# Designing a minibinder against a polyketide cyclase family protein

The starting design was a 92-residue minibinder with three helices and a C-terminal loop. Its target was a polyketide cyclase/dehydrase/lipid transport protein from Actinomycetes.

Target sequence: MSGAQHTLVGQLPVALPPDETFGLFTPRGEERWVAGWRPRFPVGTGDDSAPGTAFETDSHGERTIWVVVGREPGRRVSYARVTPGSRAGIVTVEVSGDGQGGSTVRVTYELTALTPEGEGPLREFAVGYPDFLRSWEAEISRHLGSRPPNAAAR

Starting design: SDEEKEEILYLTIEDLRNILDYFIENYKLTKKTEKIIKKKVKKLIKEAKKVFKEAIENGLSEDELRKKFVKIFSKLKDFLKKILGNVPIFFH

Co-folded model of the target and the binder:
Amino acid sequence: MSGAQHTLVGQLPVALPPDETFGLFTPRGEERWVAGWRPRFPVGTGDDSAPGTAFETDSHGERTIWVVVGREPGRRVSYARVTPGSRAGIVTVEVSGDGQGGSTVRVTYELTALTPEGEGPLREFAVGYPDFLRSWEAEISRHLGSRPPNAAAR
Amino acid sequence: SDEEKEEILYLTIEDLRNILDYFIENYKLTKKTEKIIKKKVKKLIKEAKKVFKEAIENGLSEDELRKKFVKIFSKLKDFLKKILGNVPIFFH
């Protein structure tokens, strides 16, 4: 029985106000900057991050089941996630202002390996977690630099 | 079931294509680099189809098929790291 457990905490800057930054971390918001991320909602919803919302991803050969377990709009969203035969846990994204018009985003992964086969991928994820968050920062920055300006705001 | 395995293959091919499209759209790739990546993705799609056929013939479970597809994405990740540097094929 595998039980290897990791709590991984880090943060990244985002050059947007907190409310706009929060929108990048909802299930549909991540489609804009996460390669291969395609959430599928078995029940259609107008609010993809309402607590209780369930969706699935099929990424990199892995099927993952997600449930939104908490939300403080503009500030915090938490997901339970299960990748059967591999790992499960909680992902929490917290957004705060940085005092200069941008945001600091804290990302916490609390994951447990469910099987011996899940231990390797989880260990690799844990070792690479700082690089993983640097990749989020880079991809979000690339997305923001490529999006058309808001005509009313610009 | 074989139907479920077909769905897994379909999603794997779509994921490979979506990853390709992401890098074409979001990176400033030379035409040479774009062609090299397109060629690799086409090769991996062919490999995924071959892996699927072998899985059906040998009676592999859906989990066993998924593990083989994970290896295909590991190949893509390693390939993209060599060409583009530290690329985020996200472990999400």

The binder's first helix ran past target D58, H60 and R38 toward E139, while its third helix met target D58, H60 and G61. The final loop placed binder H92 against target W37 and W136, with hydrogen bonds to target E30, R81 and Y109.

All structures here were computed, and each change in binding reflects how a structure prediction model rated the interface, not a measurement. Every mutant was made from, and compared with, the best design so far, called the baseline. Mutations always name binder residues.

## 1. R66Y

Binder R66, in helix 3, formed a salt bridge with target D58 and a hydrogen bond to the backbone of G61. Replacing it with tyrosine was predicted to diminish binding sharply. The mutant could not be placed with confidence, probably because a neutral ring cannot replace arginine's charge pairing.

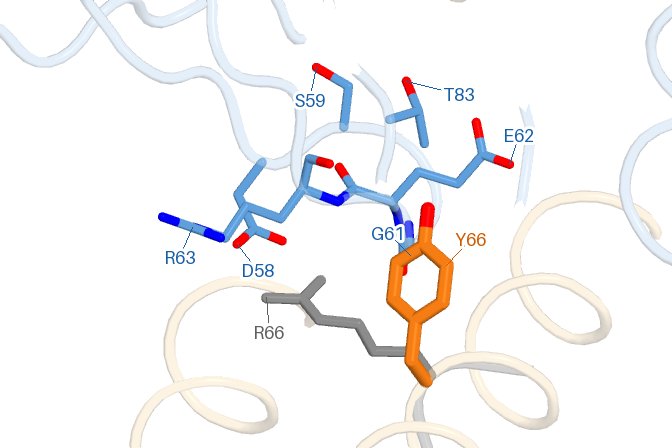
R66Y overlaid on the baseline pose near target D58 and G61, with the old side chain gray, the new one orange and target residues blue. Here and below, any dashes link polar atoms that lie close in one sampled model; the text follows the consensus of the predictions, so the two can differ.

## 2. L11H + N18R + V70P

In helix 1, L11 rested on target D58 and N18 on target R38; in helix 3, V70 lay against target G61. A large loss of binding was predicted, with no reliable pose. Proline may have disrupted the helix, or the new arginine may have repelled target R38, but neither was tested alone.

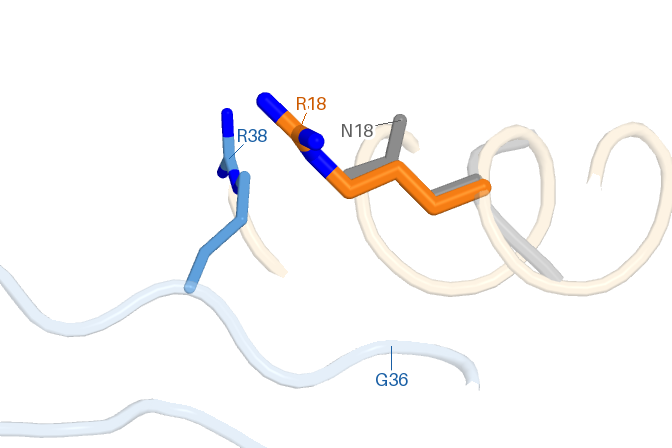
N18R overlaid on the baseline pose beside target G36 and R38.

## 3. D15N + Y27A + F91V

Binder D15 hydrogen-bonded to the backbone of target H60. In the loops, Y27 packed and hydrogen-bonded with target E139 and R142, and F91 touched target F125. Together the mutations were predicted to diminish binding greatly, leaving the pose uncertain. Losing a charge and two aromatic rings at once may have weakened too many sites.

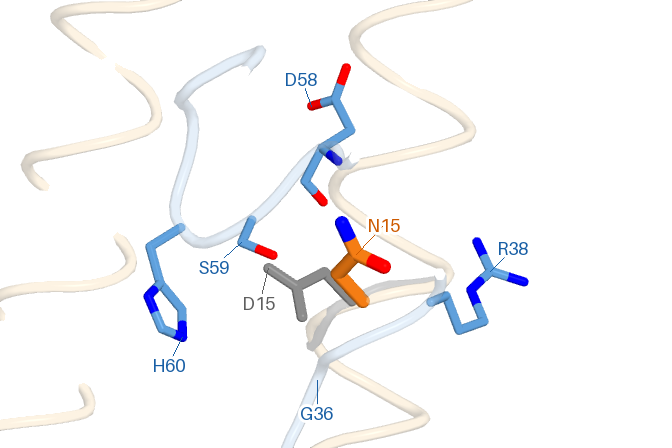
D15N overlaid on the baseline pose near target R38 and H60.

## 4. I89D

I89, in the final loop, only grazed target H60. Aspartate here was predicted to boost binding, and the mutant became the baseline. D89 lay against target F132, an unusual partner for a carboxylate, so the contact does not readily explain the gain.

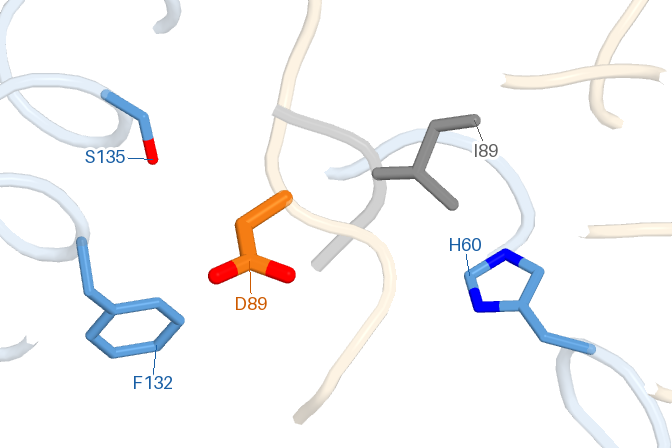
I89D with target H60, F132 and S135.

## 5. N18V + N26R + V70Y

Binder N18 touched target R38, and V70 touched target G61. N26, at the end of helix 1, merely brushed target R32, R142, H143 and S146. Predicted binding was essentially unchanged, so the baseline stayed.

V18 met target A35, Y70 met target E62, and R26 formed a salt bridge with target E139 while approaching the like-charged R142. Binder L11 and D15 gained contacts with target R38, but binder Y22 left target W33 and A35. Gains and losses may have cancelled.

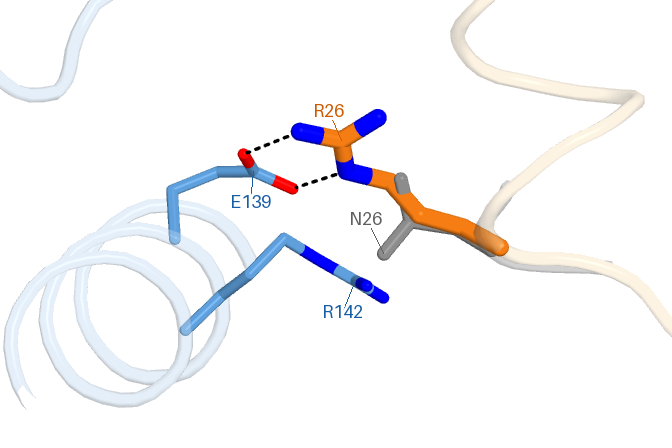
N26R by target E139 and R142, with the old binder overlaid on the new pose.

## 6. N26F + F73N + F91S

N26 had only glancing contacts, whereas F73, in helix 3, lay on target H60 and G61, and F91 on target R87, P121 and F125. This combination was predicted to diminish binding severely and gave no dependable pose. Swapping two rings for small polar groups plausibly cost packing, though N26F could also have contributed.

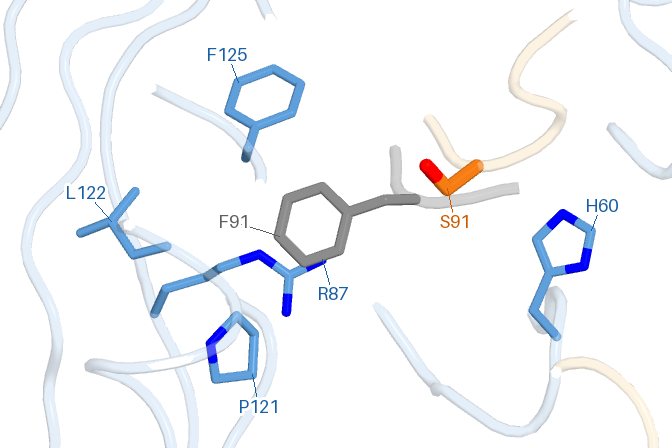
F91S with target R87, P121 and F125.

## 7. E25R

E25, late in helix 1, barely reached target S146. Reversing its charge was predicted to boost binding, and R25 was carried forward.

The arginine formed a salt bridge with target E139 and packed against R142 despite their shared charge. The pose shifted: binder D15 gained a salt bridge with target R38 and packing on H60, binder L11 reached target R38, and binder Y22 left target W33 and A35. Better charge pairing may have helped, although mutant 5 made similar contacts without a net gain.

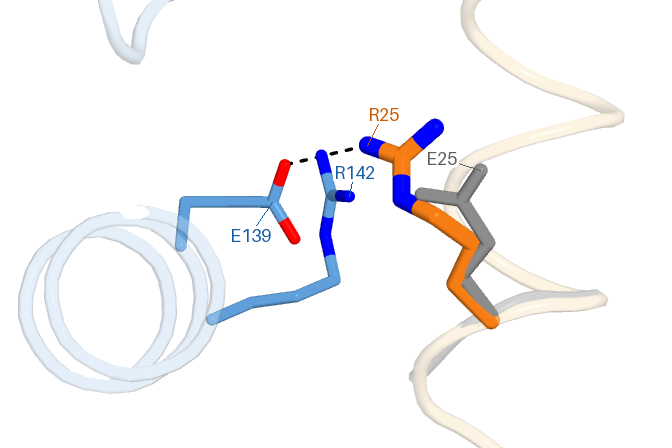
E25R by target E139 and R142, with the old binder overlaid on the new pose.

## 8. F52H

F52, in helix 2, had no persistent contact with the target. Histidine was predicted to leave binding about the same and was not kept. It too stayed clear of the interface, and binder F90 lost its packing on target H60 at no evident cost.

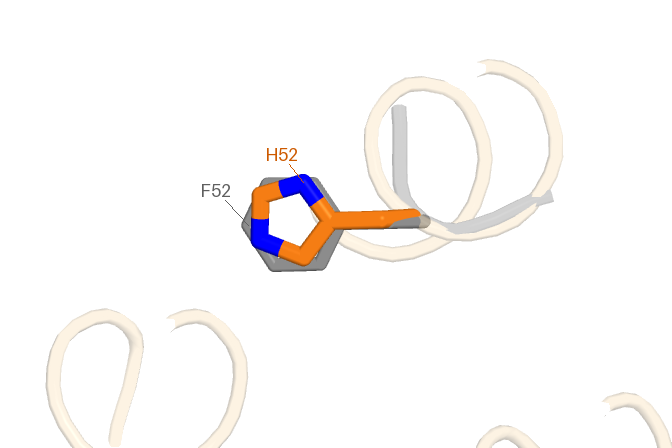
F52H, with no target residue close enough to be drawn.

## 9. N26Y

By now, binder N26 hydrogen-bonded to target E139. The prediction for tyrosine was a steep fall in binding, with no trustworthy pose. The larger ring may not have fitted this particular baseline, but there were no modelled contacts to confirm that.

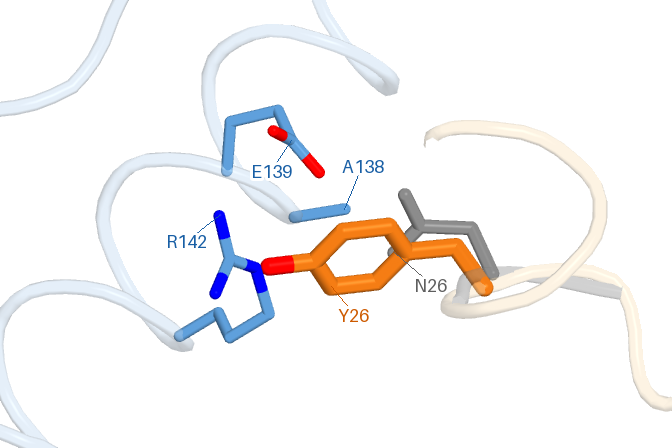
N26Y overlaid on the baseline pose near target A138, E139 and R142.

## 10. L11Y + K43E + K77R + F91V

L11 touched target R38 and D58, while K43, in helix 2, made no lasting contact. K77, in helix 3, formed a salt bridge with target E124, and F91 lay on target R87 and F125. The set was predicted to boost binding, and all four mutations entered the baseline.

Y11 kept both partners and added a hydrogen bond from its backbone to target R38. R77 preserved the salt bridge, and E43 remained outside the interface. V91 moved onto target H60, to which binder F90 lost a backbone hydrogen bond. No single mutation can take the credit, but F91V, also present in mutant 3, was evidently tolerable here.

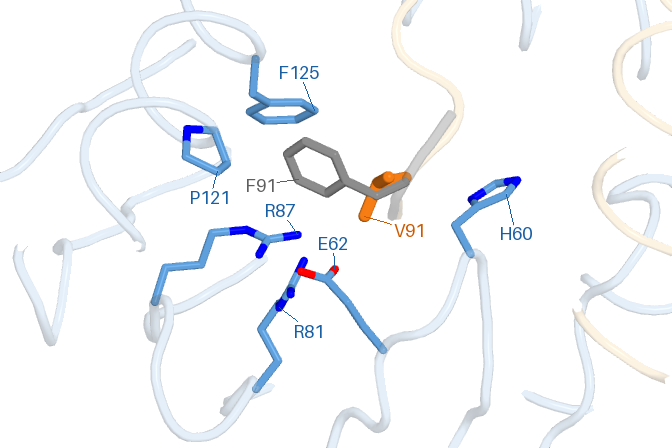
F91V with target H60, R87 and F125.

## 11. Y11H + E14D + Y22I + F73Y

In helix 1, Y11 contacted target R38 and D58, E14 formed a salt bridge with target R38, and Y22 lay across target S135 and E139. Binder F73 rested on target H60. These mutations were predicted to diminish binding substantially.

D14 and Y73 kept their partners. H11, however, retained only packing on target R38, and I22 scarcely reached target E139. Losing the two helix 1 tyrosines is a plausible cause, though not an isolated one.

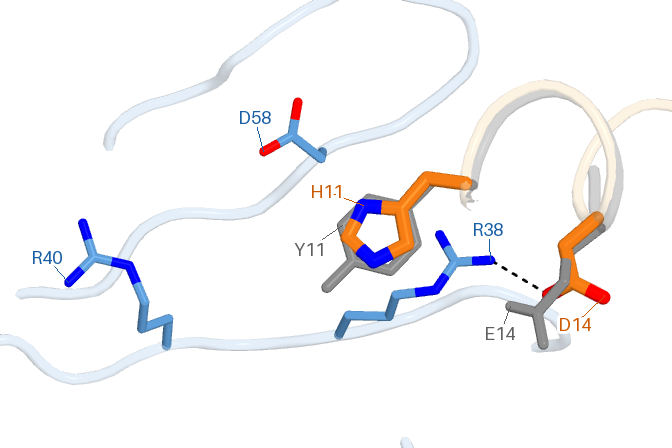
Y11H and E14D with target R38, R40 and D58.

## 12. F23V + N26Y + F52H

Neither F23, in helix 1, nor F52 had a steady target partner, while N26 hydrogen-bonded to target E139. A boost in binding was predicted, making this mutant the baseline.

V23 and H52 stayed off the interface. Y26 packed on target A138 and E139, hydrogen-bonding to E139 and to the backbone of A138. Binder I19, R77 and H92 also gained contacts with target H60, E124 and Y109, respectively. Since N26Y alone had fared badly in mutant 9, its effect apparently depended on context: the accompanying mutations, or those from mutant 10, may have let the ring settle.

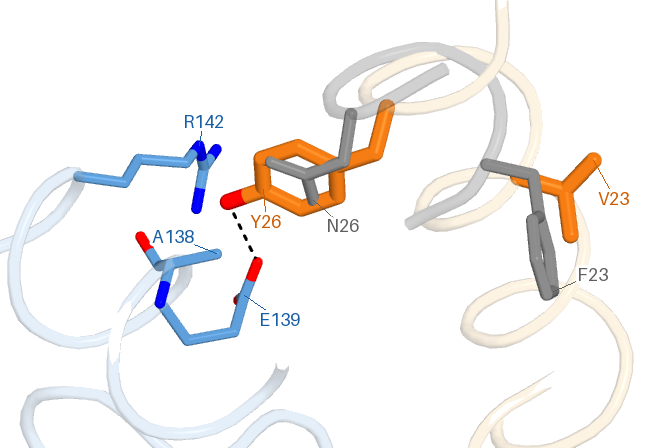
N26Y and F23V with target A138, E139 and R142.

## 13. D15M

Binder D15 formed a salt bridge with target R38, packed on H60 and hydrogen-bonded to its backbone. Methionine was predicted to diminish binding drastically. The binder adopted a different pose, with M15 against target I65, W66, V67, A80, R81 and V82. Aspartate's polar contacts had probably helped fix the original orientation.

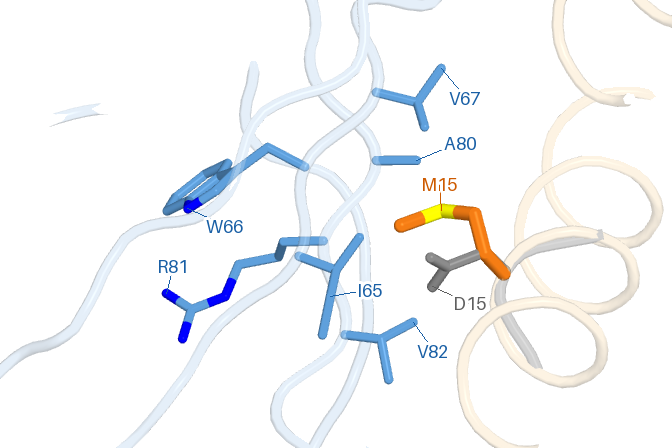
D15M near target W66, V67 and R81, with the old binder overlaid on the new pose.

## 14. P88Y

P88, in the final loop, sat against target D131 and S135. Tyrosine was predicted to diminish binding. Y88 found no stable partner, and binder R77, V91 and H92 lost packing on target E124, H60 and W33, respectively, although binder D89 reached target F132. Proline's compact, rigid ring may have helped position the loop.

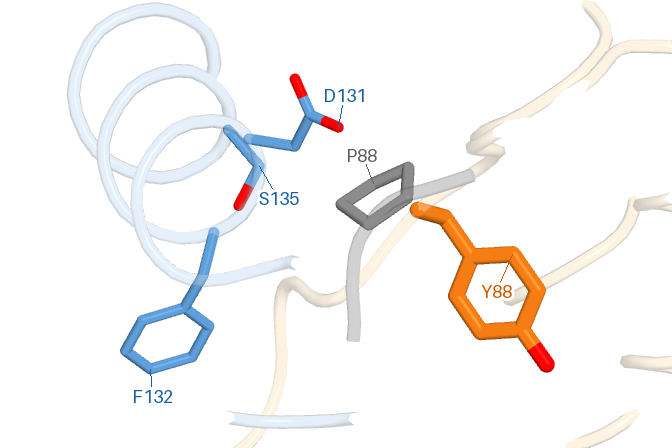
P88Y with target D131, F132 and S135.

## 15. Y26D + F73Y + R77Q + P88F

Binder Y26 engaged target A138 and E139, and F73 touched target H60. R77 paired with target E124, and P88 lay on target D131 and S135. Predicted binding dropped heavily, and no convincing pose emerged. Placing an acid near target E139, removing a salt bridge and replacing the proline could each have contributed, as could F73Y.

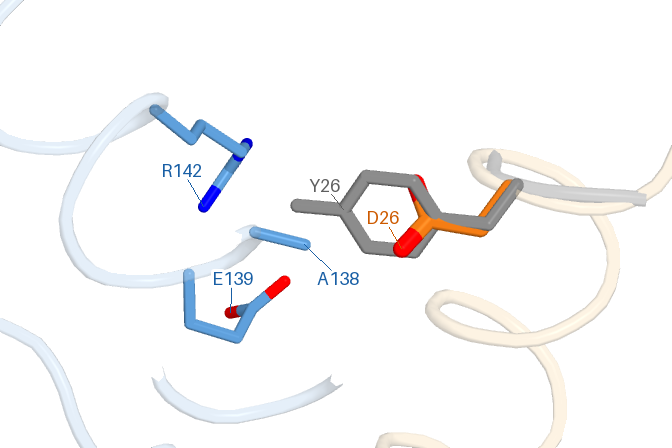
Y26D overlaid on the baseline pose near target A138, E139 and R142.

## The best design and what this target wants

Mutant 12 was the best overall, with a confidently modelled interface and far better predicted binding than the start. It carried L11Y + F23V + E25R + N26Y + K43E + F52H + K77R + I89D + F91V.

Final design: SDEEKEEILYYTIEDLRNILDYVIRYYKLTKKTEKIIKKKVKELIKEAKKVHKEAIENGLSEDELRKKFVKIFSKLRDFLKKILGNVPDFVH

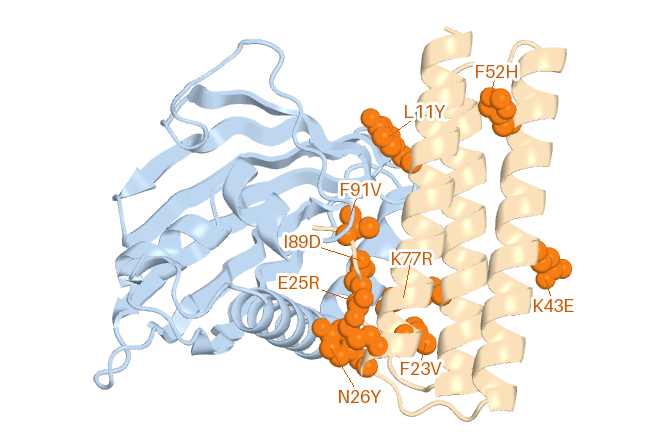
The final complex, with the target pale blue, the binder pale orange and side chains that differ from the start as orange spheres.

The predictions favored matching the target's charges: binder E14 and D15 against target R38, binder R66 against target D58, and binder R77 and K81 against target E124. Single mutations supported aspartate at binder position 15 and arginine at 66 most directly. They also favored arginine at 25, near target E139 and R142, and aspartate at 89.

For packing, the favored design used tyrosines at binder positions 11, 22 and 26, the last only in a suitable background. It surrounded target H60 with binder I19, F73, F90 and V91. Binder P88 lay against target D131 and S135, and binder H92 nestled among target aromatics while hydrogen-bonding to target E30 and W136, although H92 itself was never varied.

The predictions argued against nonpolar or aromatic replacements for the charges at binder positions 15 and 66, and against an aromatic ring at 88. Combinations that put proline in helix 3 or removed several interface rings also fared poorly.